# Side-chain swaps in a minibinder for an EAL domain-containing protein

The target is an EAL domain-containing protein from Flavobacteriales, and the sequence used here may be a single domain of it. The binding site is made mostly of helices and loops, with a mixture of hydrophobic, polar and charged side chains.

Target sequence: MDKSKKSIVREIAQELDCGNECYYNFKTSEILAIPNLSQIFDEEEFKESFKESLKKLKKYKADFIKIEILESFESFKIMERFVEQVTDAKLQVELENILANKKPFQNFKQKIDHSNFRQSWFEFKQIELERIVENQLK

Starting minibinder, 76 residues: MDKEIKELVEFLKSKGFSKVEVVEEDGKYSVYIYKPGYDLDPDDDEGFLNVDPSSEESAKRILERVIKAYLKLKKR

Structure prediction before any mutation:
């Protein structure tokens, strides 16, 4: 993969990590990111703010591919794999318990963000996201 | 942390978002926003936005987008 494609993969992965839906135009190399606020708002209520981006996507639909975001199952698997490599035994047990109980995504994130493993998690997650994006841009 | 980000966070808190937090460490940002009236049902892992912007500007933009969407909802 050349440097230009590697940079595109990285940028798309970062947009996905910001909660955006991403579309990639193979003809122009344009990345179109549309925020997804559906977790906290009704979908119709926030889409008006991105009307111009939606119009472009509709107009050039054949040139864009949607980059699929992780489903909850896939996100959960990434968290499980990271926990397997956590070298702090106390934290590892705590994270294993979090993943086995209610609200695993919220509680994992809160625990990791207040731990010495926050940067390791960000690095691990970035690598996983880039791989998923790269597989979609072949 | 940028004073403007703190102002945006306080605005959302004043509107009833149950958790609004921006965490920064070593240039890495995390944004937590729980919707107004979020009930902390232990079986529900929905009703919140939890994202990791790569810059202070991106974190601010997320808060601004949420505020913009909220204000549009006020029109009913």
């Amino acid at each position: 993969m050349d440097k230009s494609k590697k940079s595109i993969v990285r940028e798309i992965a970062q947009e996905l990590d910001c909660g955006n839906e991403c579309y990639y135009n193979f003809k122009t190399s344009e990345i179109l990111a549309i925020p997804n606020l559906s977790q906290i708002f009704d979908e119709e209520e926030f889409k008006e703010s991105f009307k111009e981006s939606l119009k472009k996507l509709k107009k050039y639909k054949a040139d864009f591919i949607k980059i699929e975001i992780l489903e909850s199952f896939e996100s959960f698997k990434i968290m499980e794999r990271f926990v397997e490599q956590v070298t702090d035994a106390k934290l590892q047990v705590e994270l294993e318990n979090i993943l086995a109980n209610k609200k695993p995504f919220q509680n994992f994130k809160q625990k990791i963000d207040h731990s010495n493993f926050r940067q390791s998690w960000f690095e691990f997650k970035q690598i996983e996201l880039e791989r998923i994006v790269e597989n979609q841009l072949k | 942390m940028d004073k403007e980000i703190k102002e945006l966070v306080e605005f959302l808190k004043s509107k009833g978002f149950s958790k609004v937090e921006v965490v920064e460490e070593d240039g890495k940002y995390s944004v937590y926003i729980y919707k107004p009236g979020y009930d902390l049902d232990p079986d529900d892992d929905e009703g919140f936005l939890n994202v990791d912007p790569s810059s202070e500007e991106s974190a601010k933009r997320i808060l601004e987008r949420v505020i913009k969407a909220y204000l549009k909802l006020k029109k009913r």

All structures and outcomes here come from computed predictions of the interface, not from measurements of affinity. Every swap is made in the binder, and each variant is built on and compared with the best design so far, called the incumbent.

## 1. Asp44 to Asn

What happens when a loop loses a negative charge through Asp44 to Asn?

Result: Predicted binding is about the same, and the starting design remains the incumbent. Either side chain only grazes target Lys103. Binder Asp41 loses its backbone hydrogen bond to that lysine at no evident cost.

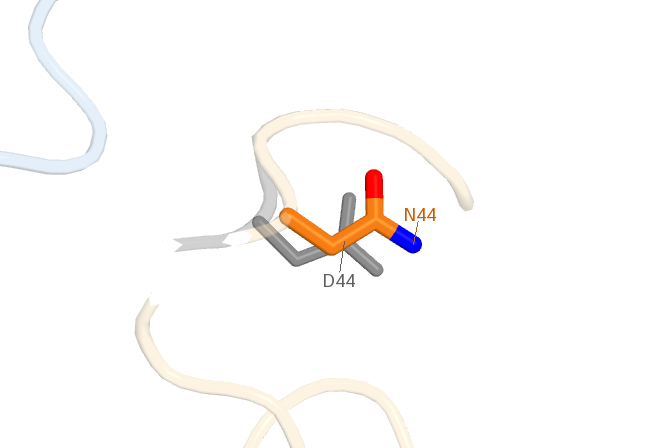
Asp44 to Asn, with the old side chain gray and the new one orange; target residues, blue in close-ups, are too distant to appear here. Only one of the repeated predictions is pictured each time, with dashes for its possible hydrogen bonds; only those that persist from model to model count as bonds in the text.

## 2. Arg65 to Asn

How does the shorter, neutral side chain of Arg65 to Asn fare in the second helix?

Result: The swap is predicted to boost binding and is carried forward. Arginine rests against target Pro35 and Phe50, while asparagine here keeps only Phe50. Nearby, binder Lys68 now meets target Ser49 and hydrogen bonds to its backbone, and binder Ala69 reaches target Phe46. The smaller residue may let this helix settle more closely against the target.

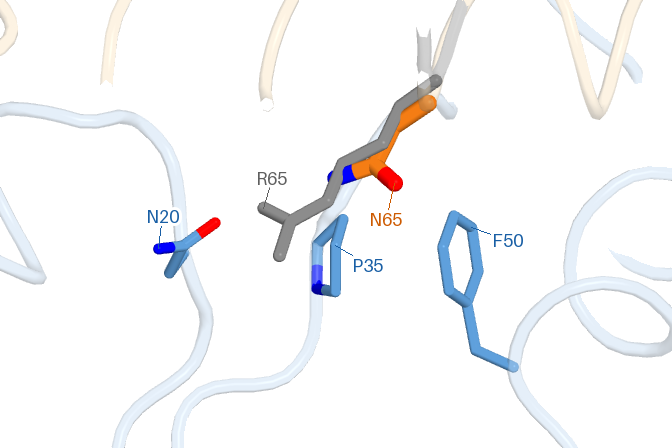
Arg65 to Asn, with target Asn20, Pro35 and Phe50.

## 3. Lys72 to Ala

Farther along that helix, what does Lys72 to Ala do?

Result: The prediction hardly moves, and the incumbent stays. Lysine lies against target Ser49, which alanine scarcely reaches, so this contact seems to contribute little.

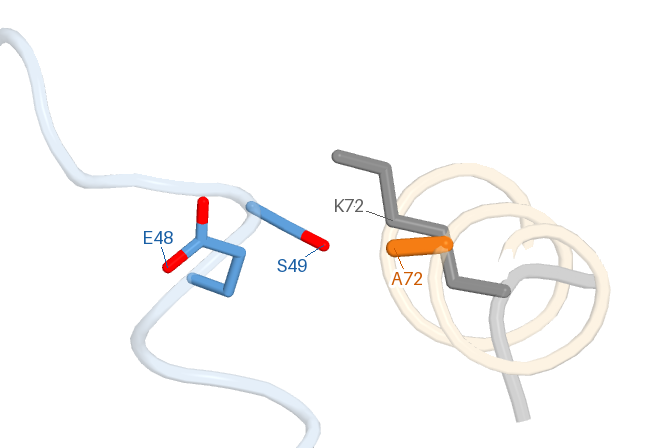
Lys72 to Ala, with target Glu48 and Ser49.

## 4. Asp52 to Phe

What follows when Asp52 to Phe puts an aromatic ring on the third strand?

Result: Predicted binding is far weaker, and the swap is dropped. Aspartate forms salt bridges with target Lys109 and Lys125 and sits against target Phe122. Its backbone also hydrogen bonds to that of target Asp17, despite their like charges. The variant cannot be placed reliably on the target, plausibly because a bulky, uncharged ring cannot pair with the lysines as a carboxylate does.

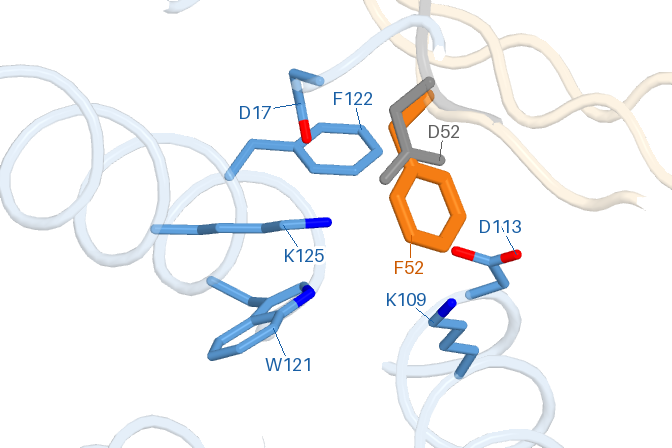
Asp52 to Phe, with target residues including Asp17, Lys109, Phe122 and Lys125.

## 5. Val31 to His

On the second strand, what is the effect of Val31 to His?

Result: This is a large predicted gain, and the variant becomes the incumbent. Valine has no consistent contact with the target, whereas the histidine backbone hydrogen bonds to target Lys109. Binder Tyr32 gains packing against that lysine and a hydrogen bond to the backbone of target Gln110, and binder Tyr38 bonds to target Gln106. Binder Asp52 is no longer close to the like charge of target Asp113, though binder Lys28 loses touch with target Gln119.

Because the histidine bonds through its backbone, its side chain may act indirectly, by adjusting how the strand and its neighbours sit.

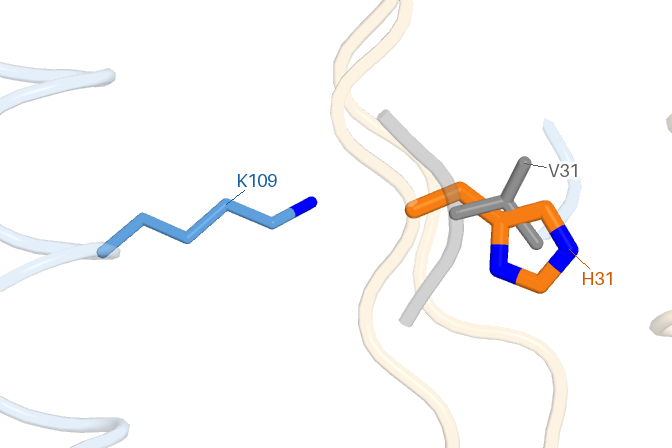
Val31 to His, with target Lys109.

## 6. Ser54 to Thr

Does the extra methyl group of Ser54 to Thr matter?

Result: Predicted binding is essentially unchanged, so serine stays. Both residues only brush target Gln14 from their loop, which probably leaves the methyl little to do.

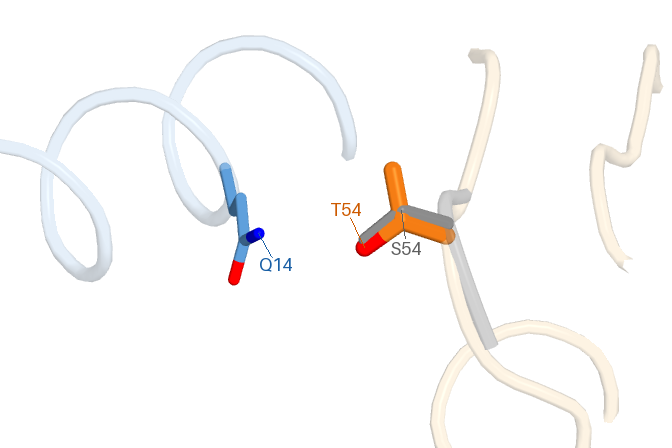
Ser54 to Thr, with target Gln14.

## 7. Glu25 to Tyr

How does the design respond to Glu25 to Tyr on the first strand?

Result: The swap is predicted to diminish binding greatly and is not kept. The glutamate backbone hydrogen bonds to target Arg118, while the tyrosine variant has no dependable bound arrangement. Tyrosine has the same backbone, so that bond alone does not explain the loss. Removing a negative charge near the arginine may contribute.

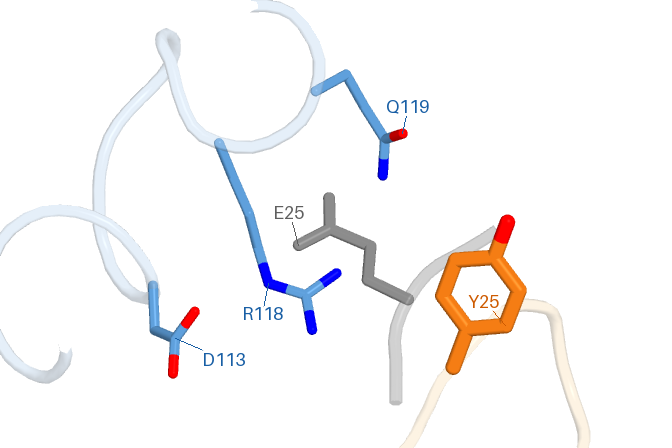
Glu25 to Tyr, laid onto the incumbent's pose, with target Asp113, Arg118 and Gln119.

## 8. Leu49 to Glu

What comes of introducing a loop charge with Leu49 to Glu?

Result: A large predicted loss leaves the incumbent in place. Leucine nestles against target Ile40, and with glutamate the complex can no longer be modelled with confidence. A likely reason is the cost of stripping water from a charged group beside a hydrophobic surface.

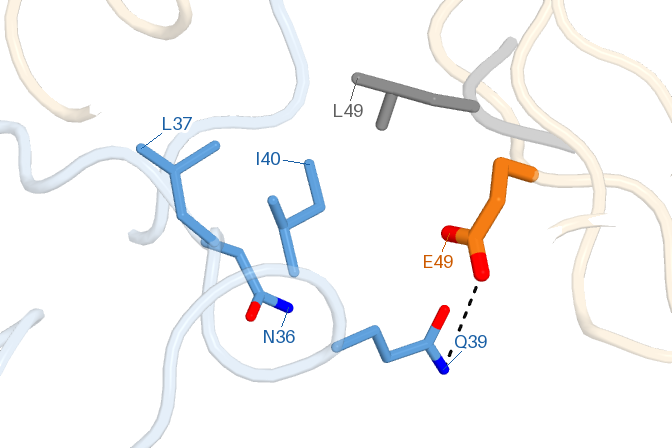
Leu49 to Glu, with target Asn36, Leu37, Gln39 and Ile40.

## 9. Val66 to Met

What does a longer hydrophobic side chain, from Val66 to Met, do in the second helix?

Result: Predicted binding is much weaker, and valine is retained. Valine touches target Ile40 and Phe41, but methionine keeps only Ile40, and the binder shifts. Binder Phe17 moves from target Phe41 to Ile40, and binder Phe11 and Leu12 join this patch. Meanwhile, binder Val23 and Glu25 lose their backbone hydrogen bonds to target Arg118. The longer side chain seems to fit poorly, disturbing contacts across the site.

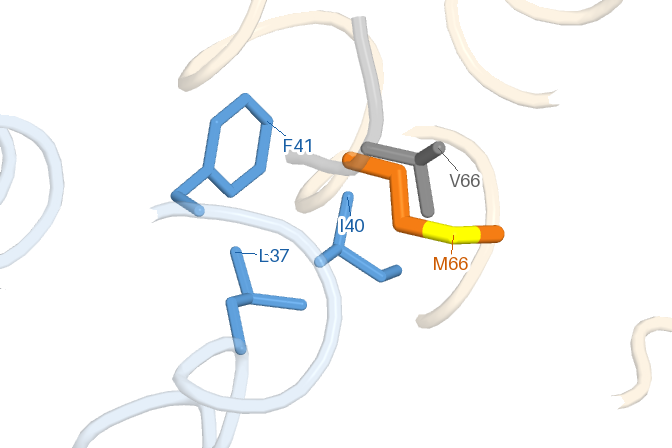
Val66 to Met, with target Leu37, Ile40 and Phe41.

## 10. Asp52 to Tyr and Ile62 to Phe

How do Asp52 to Tyr in the third strand and Ile62 to Phe in the second helix fare together?

Result: The pair brings a large predicted loss, and neither swap is kept. In the incumbent, Asp52 pairs with target Lys109 and Lys125, and Ile62 leans on target Cys18. The variant yields no trustworthy pose. Losing the salt bridges would fit the outcome of Asp52 to Phe, but the share due to position 62 cannot be separated.

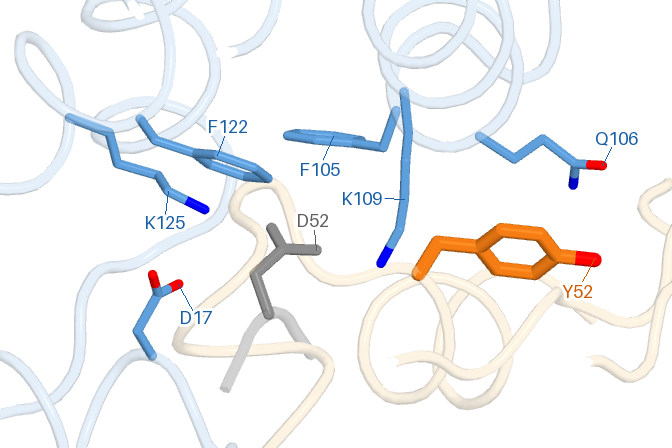
Asp52 to Tyr, laid onto the incumbent's pose, with target residues including Asp17, Lys109, Phe122 and Lys125.

## 11. Asp44 to Ser and Pro53 to Ala

What happens when Asp44 to Ser in a loop accompanies Pro53 to Ala in the third strand?

Result: Predicted binding is stronger, and both swaps enter the incumbent. Position 44 still skims target Lys103 and now also Gln106, while position 53 adds a faint contact with target Phe122 to its faint one with Cys18. Such marginal contacts do not explain the gain. Replacing proline could relax the strand beside binder Asp52, but neither swap is tested alone, so neither can be credited.

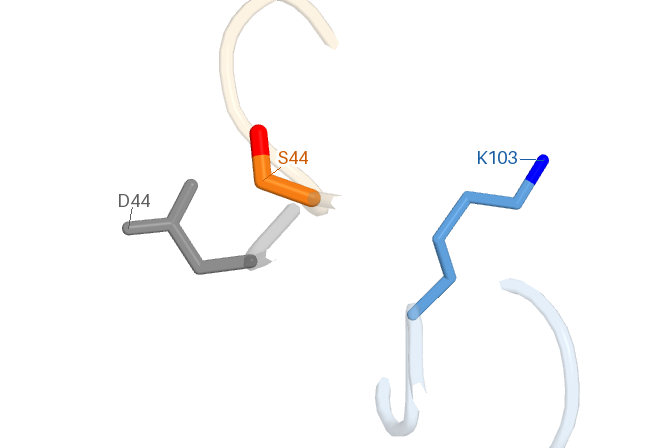
Asp44 to Ser, with target Lys103.

## 12. Asp52 to Glu

What does lengthening the acid with Asp52 to Glu change?

Result: Predicted binding holds level, and aspartate stays. Glutamate preserves the salt bridges to target Lys109 and Lys125, the backbone bond with target Asp17 and the contact with target Phe122. Set beside the aromatic swaps, this suggests that charge matters more here than exact length.

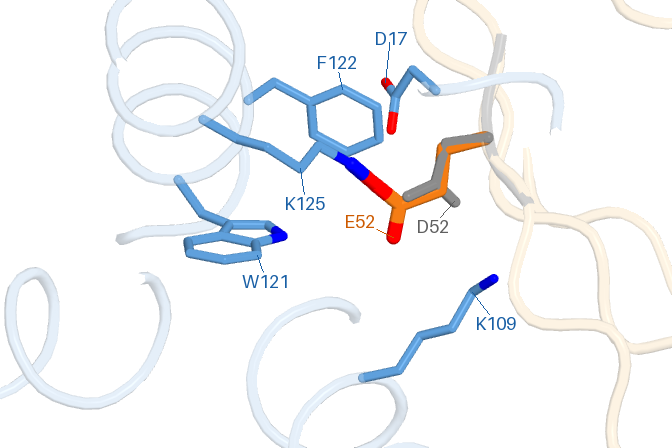
Asp52 to Glu, with target Asp17, Lys109, Trp121, Phe122 and Lys125.

## 13. Lys28 to Leu and Lys35 to Pro

What is the joint effect of Lys28 to Leu on the second strand and Lys35 to Pro in a loop?

Result: There is no clear predicted change, and the incumbent stands. Leucine keeps the backbone bond to target Arg118 and the contact with Phe122, and adds target Gln119. Proline, like lysine, rests on target Ile40. Elsewhere, binder Phe48 gains contact with target Lys109, while contacts with target Gln39 and Phe46 are lost. Neither position appears to need its positive charge.

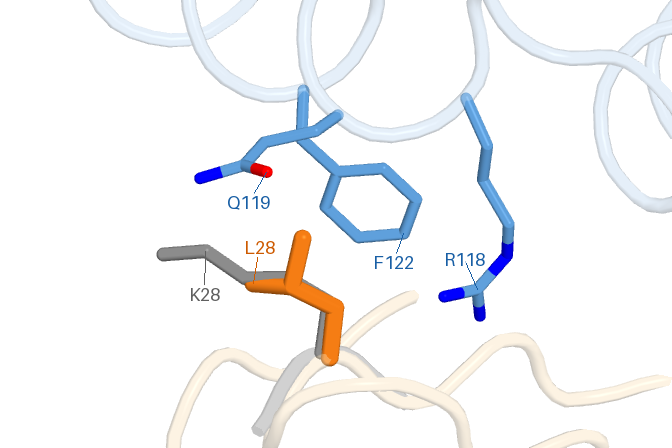
Lys28 to Leu, with target Arg118, Gln119 and Phe122.

## 14. Glu46 to Tyr and Leu49 to Gln

How do the loop swaps Glu46 to Tyr and Leu49 to Gln compare with the incumbent?

Result: Predicted binding is comparable, and neither is adopted. Position 46 only grazes target Gln39 either way. Glutamine keeps leucine's contact with target Ile40 and hydrogen bonds to the backbone of target Asn36, while binder Phe17 and Ile33 also reach that isoleucine. Since glutamine resembles glutamate in shape, charge is the likelier cause of the loss with Leu49 to Glu.

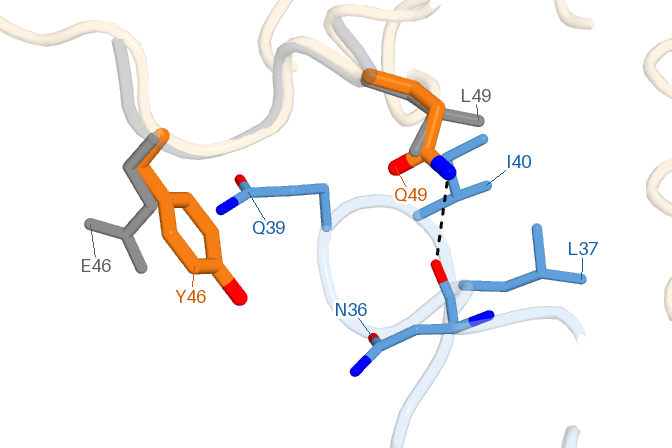
Leu49 to Gln and Glu46 to Tyr, with target Asn36, Leu37, Gln39 and Ile40.

## 15. Phe17 to Met

What happens when Phe17 to Met replaces a loop's ring with a flexible chain?

Result: The swap is predicted to leave binding much as it is, so phenylalanine stays. Methionine still meets target Phe41, and binder Pro36 now does too. This hydrophobic contact apparently does not require a ring.

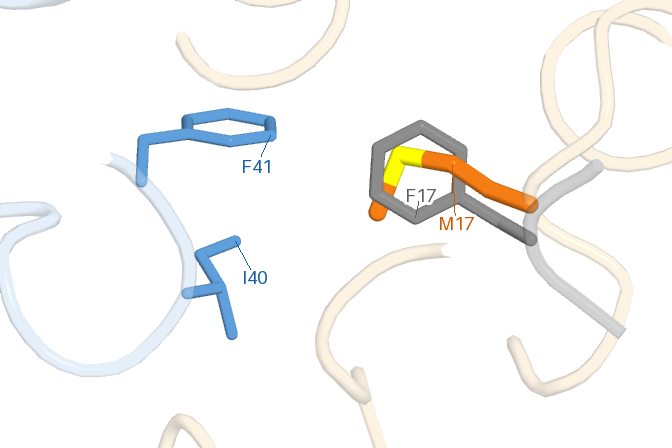
Phe17 to Met, with target Ile40 and Phe41.

## 16. Asp43 to Tyr and Asp45 to Trp

How do Asp43 to Tyr and Asp45 to Trp, which turn loop acids into aromatics, perform?

Result: Predicted binding is similar, and the incumbent is kept. Tyrosine stays against target Lys102 but gives up the salt bridge. Tryptophan loses aspartate's hydrogen bonds to target Phe105 and Gln106, and lies against target Ser72, Phe76, Pro104 and Phe105. Binder Pro42 and Phe48 add contacts too, so new packing may offset the lost polar bonds.

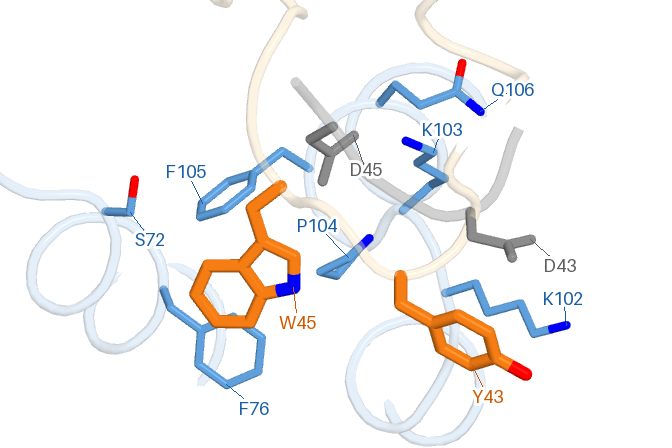
Asp45 to Trp and Asp43 to Tyr, with target residues including Phe76, Lys102, Pro104, Phe105 and Gln106.

## 17. Arg61 to His

In the second helix, what does Arg61 to His do?

Result: Predicted binding barely changes, and arginine remains. Its salt bridge with target Glu15 disappears, and histidine makes no lasting contact in its place. Binder Lys72 also parts from target Glu48. Neither interaction seems essential, perhaps because water competes well for these charged groups.

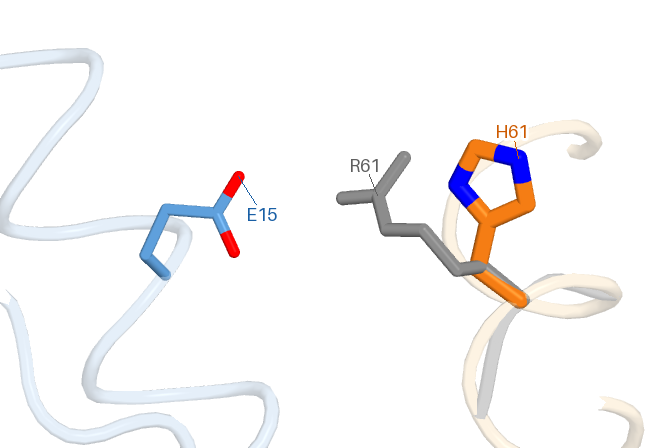
Arg61 to His, with target Glu15.

## The best design and what the predictions favor

The best design is variant 11, which carries Val31 to His, Asp44 to Ser, Pro53 to Ala and Arg65 to Asn. Its predicted binding is far stronger than that of the start, and its interface is modelled with confidence.

Final sequence: MDKEIKELVEFLKSKGFSKVEVVEEDGKYSHYIYKPGYDLDPDSDEGFLNVDASSEESAKRILENVIKAYLKLKKR

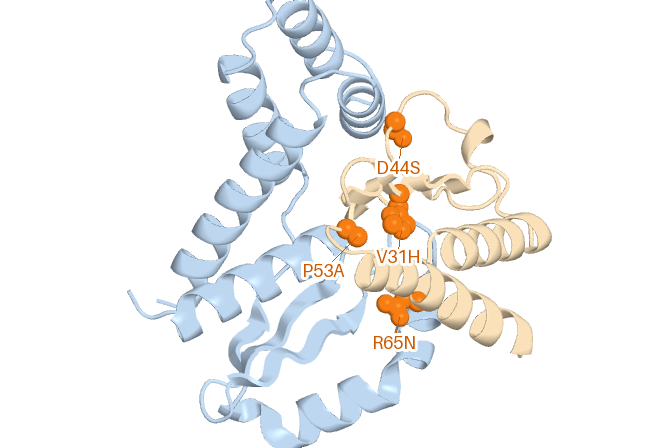
The whole final complex, with the target pale blue, the binder pale orange and side chains that differ from the start as orange spheres.

On the basic part of the site, the predictions favor an acid, Asp or Glu, at binder position 52 to pair with target Lys109 and Lys125. Around it, the binder's strands supply hydrogen bonds: the backbones of Val23, Glu25 and Lys28 to target Arg118, the small polar Ser30 and aromatic Tyr32 to target Asp113, and the backbone at position 31, where His is preferred to Val, to target Lys109.

On the hydrophobic patch at target Ile40 and Phe41, they favor compact Val at binder position 66, uncharged Leu or Gln at 49, and hydrophobic Phe or Met at 17. Asn is preferred to Arg at binder position 65, and Ser44 with Ala53 is favored as a pair. The predictions argue against an aromatic at binder position 52, Tyr in place of Glu25, a negative charge at 49 and the longer Met at 66.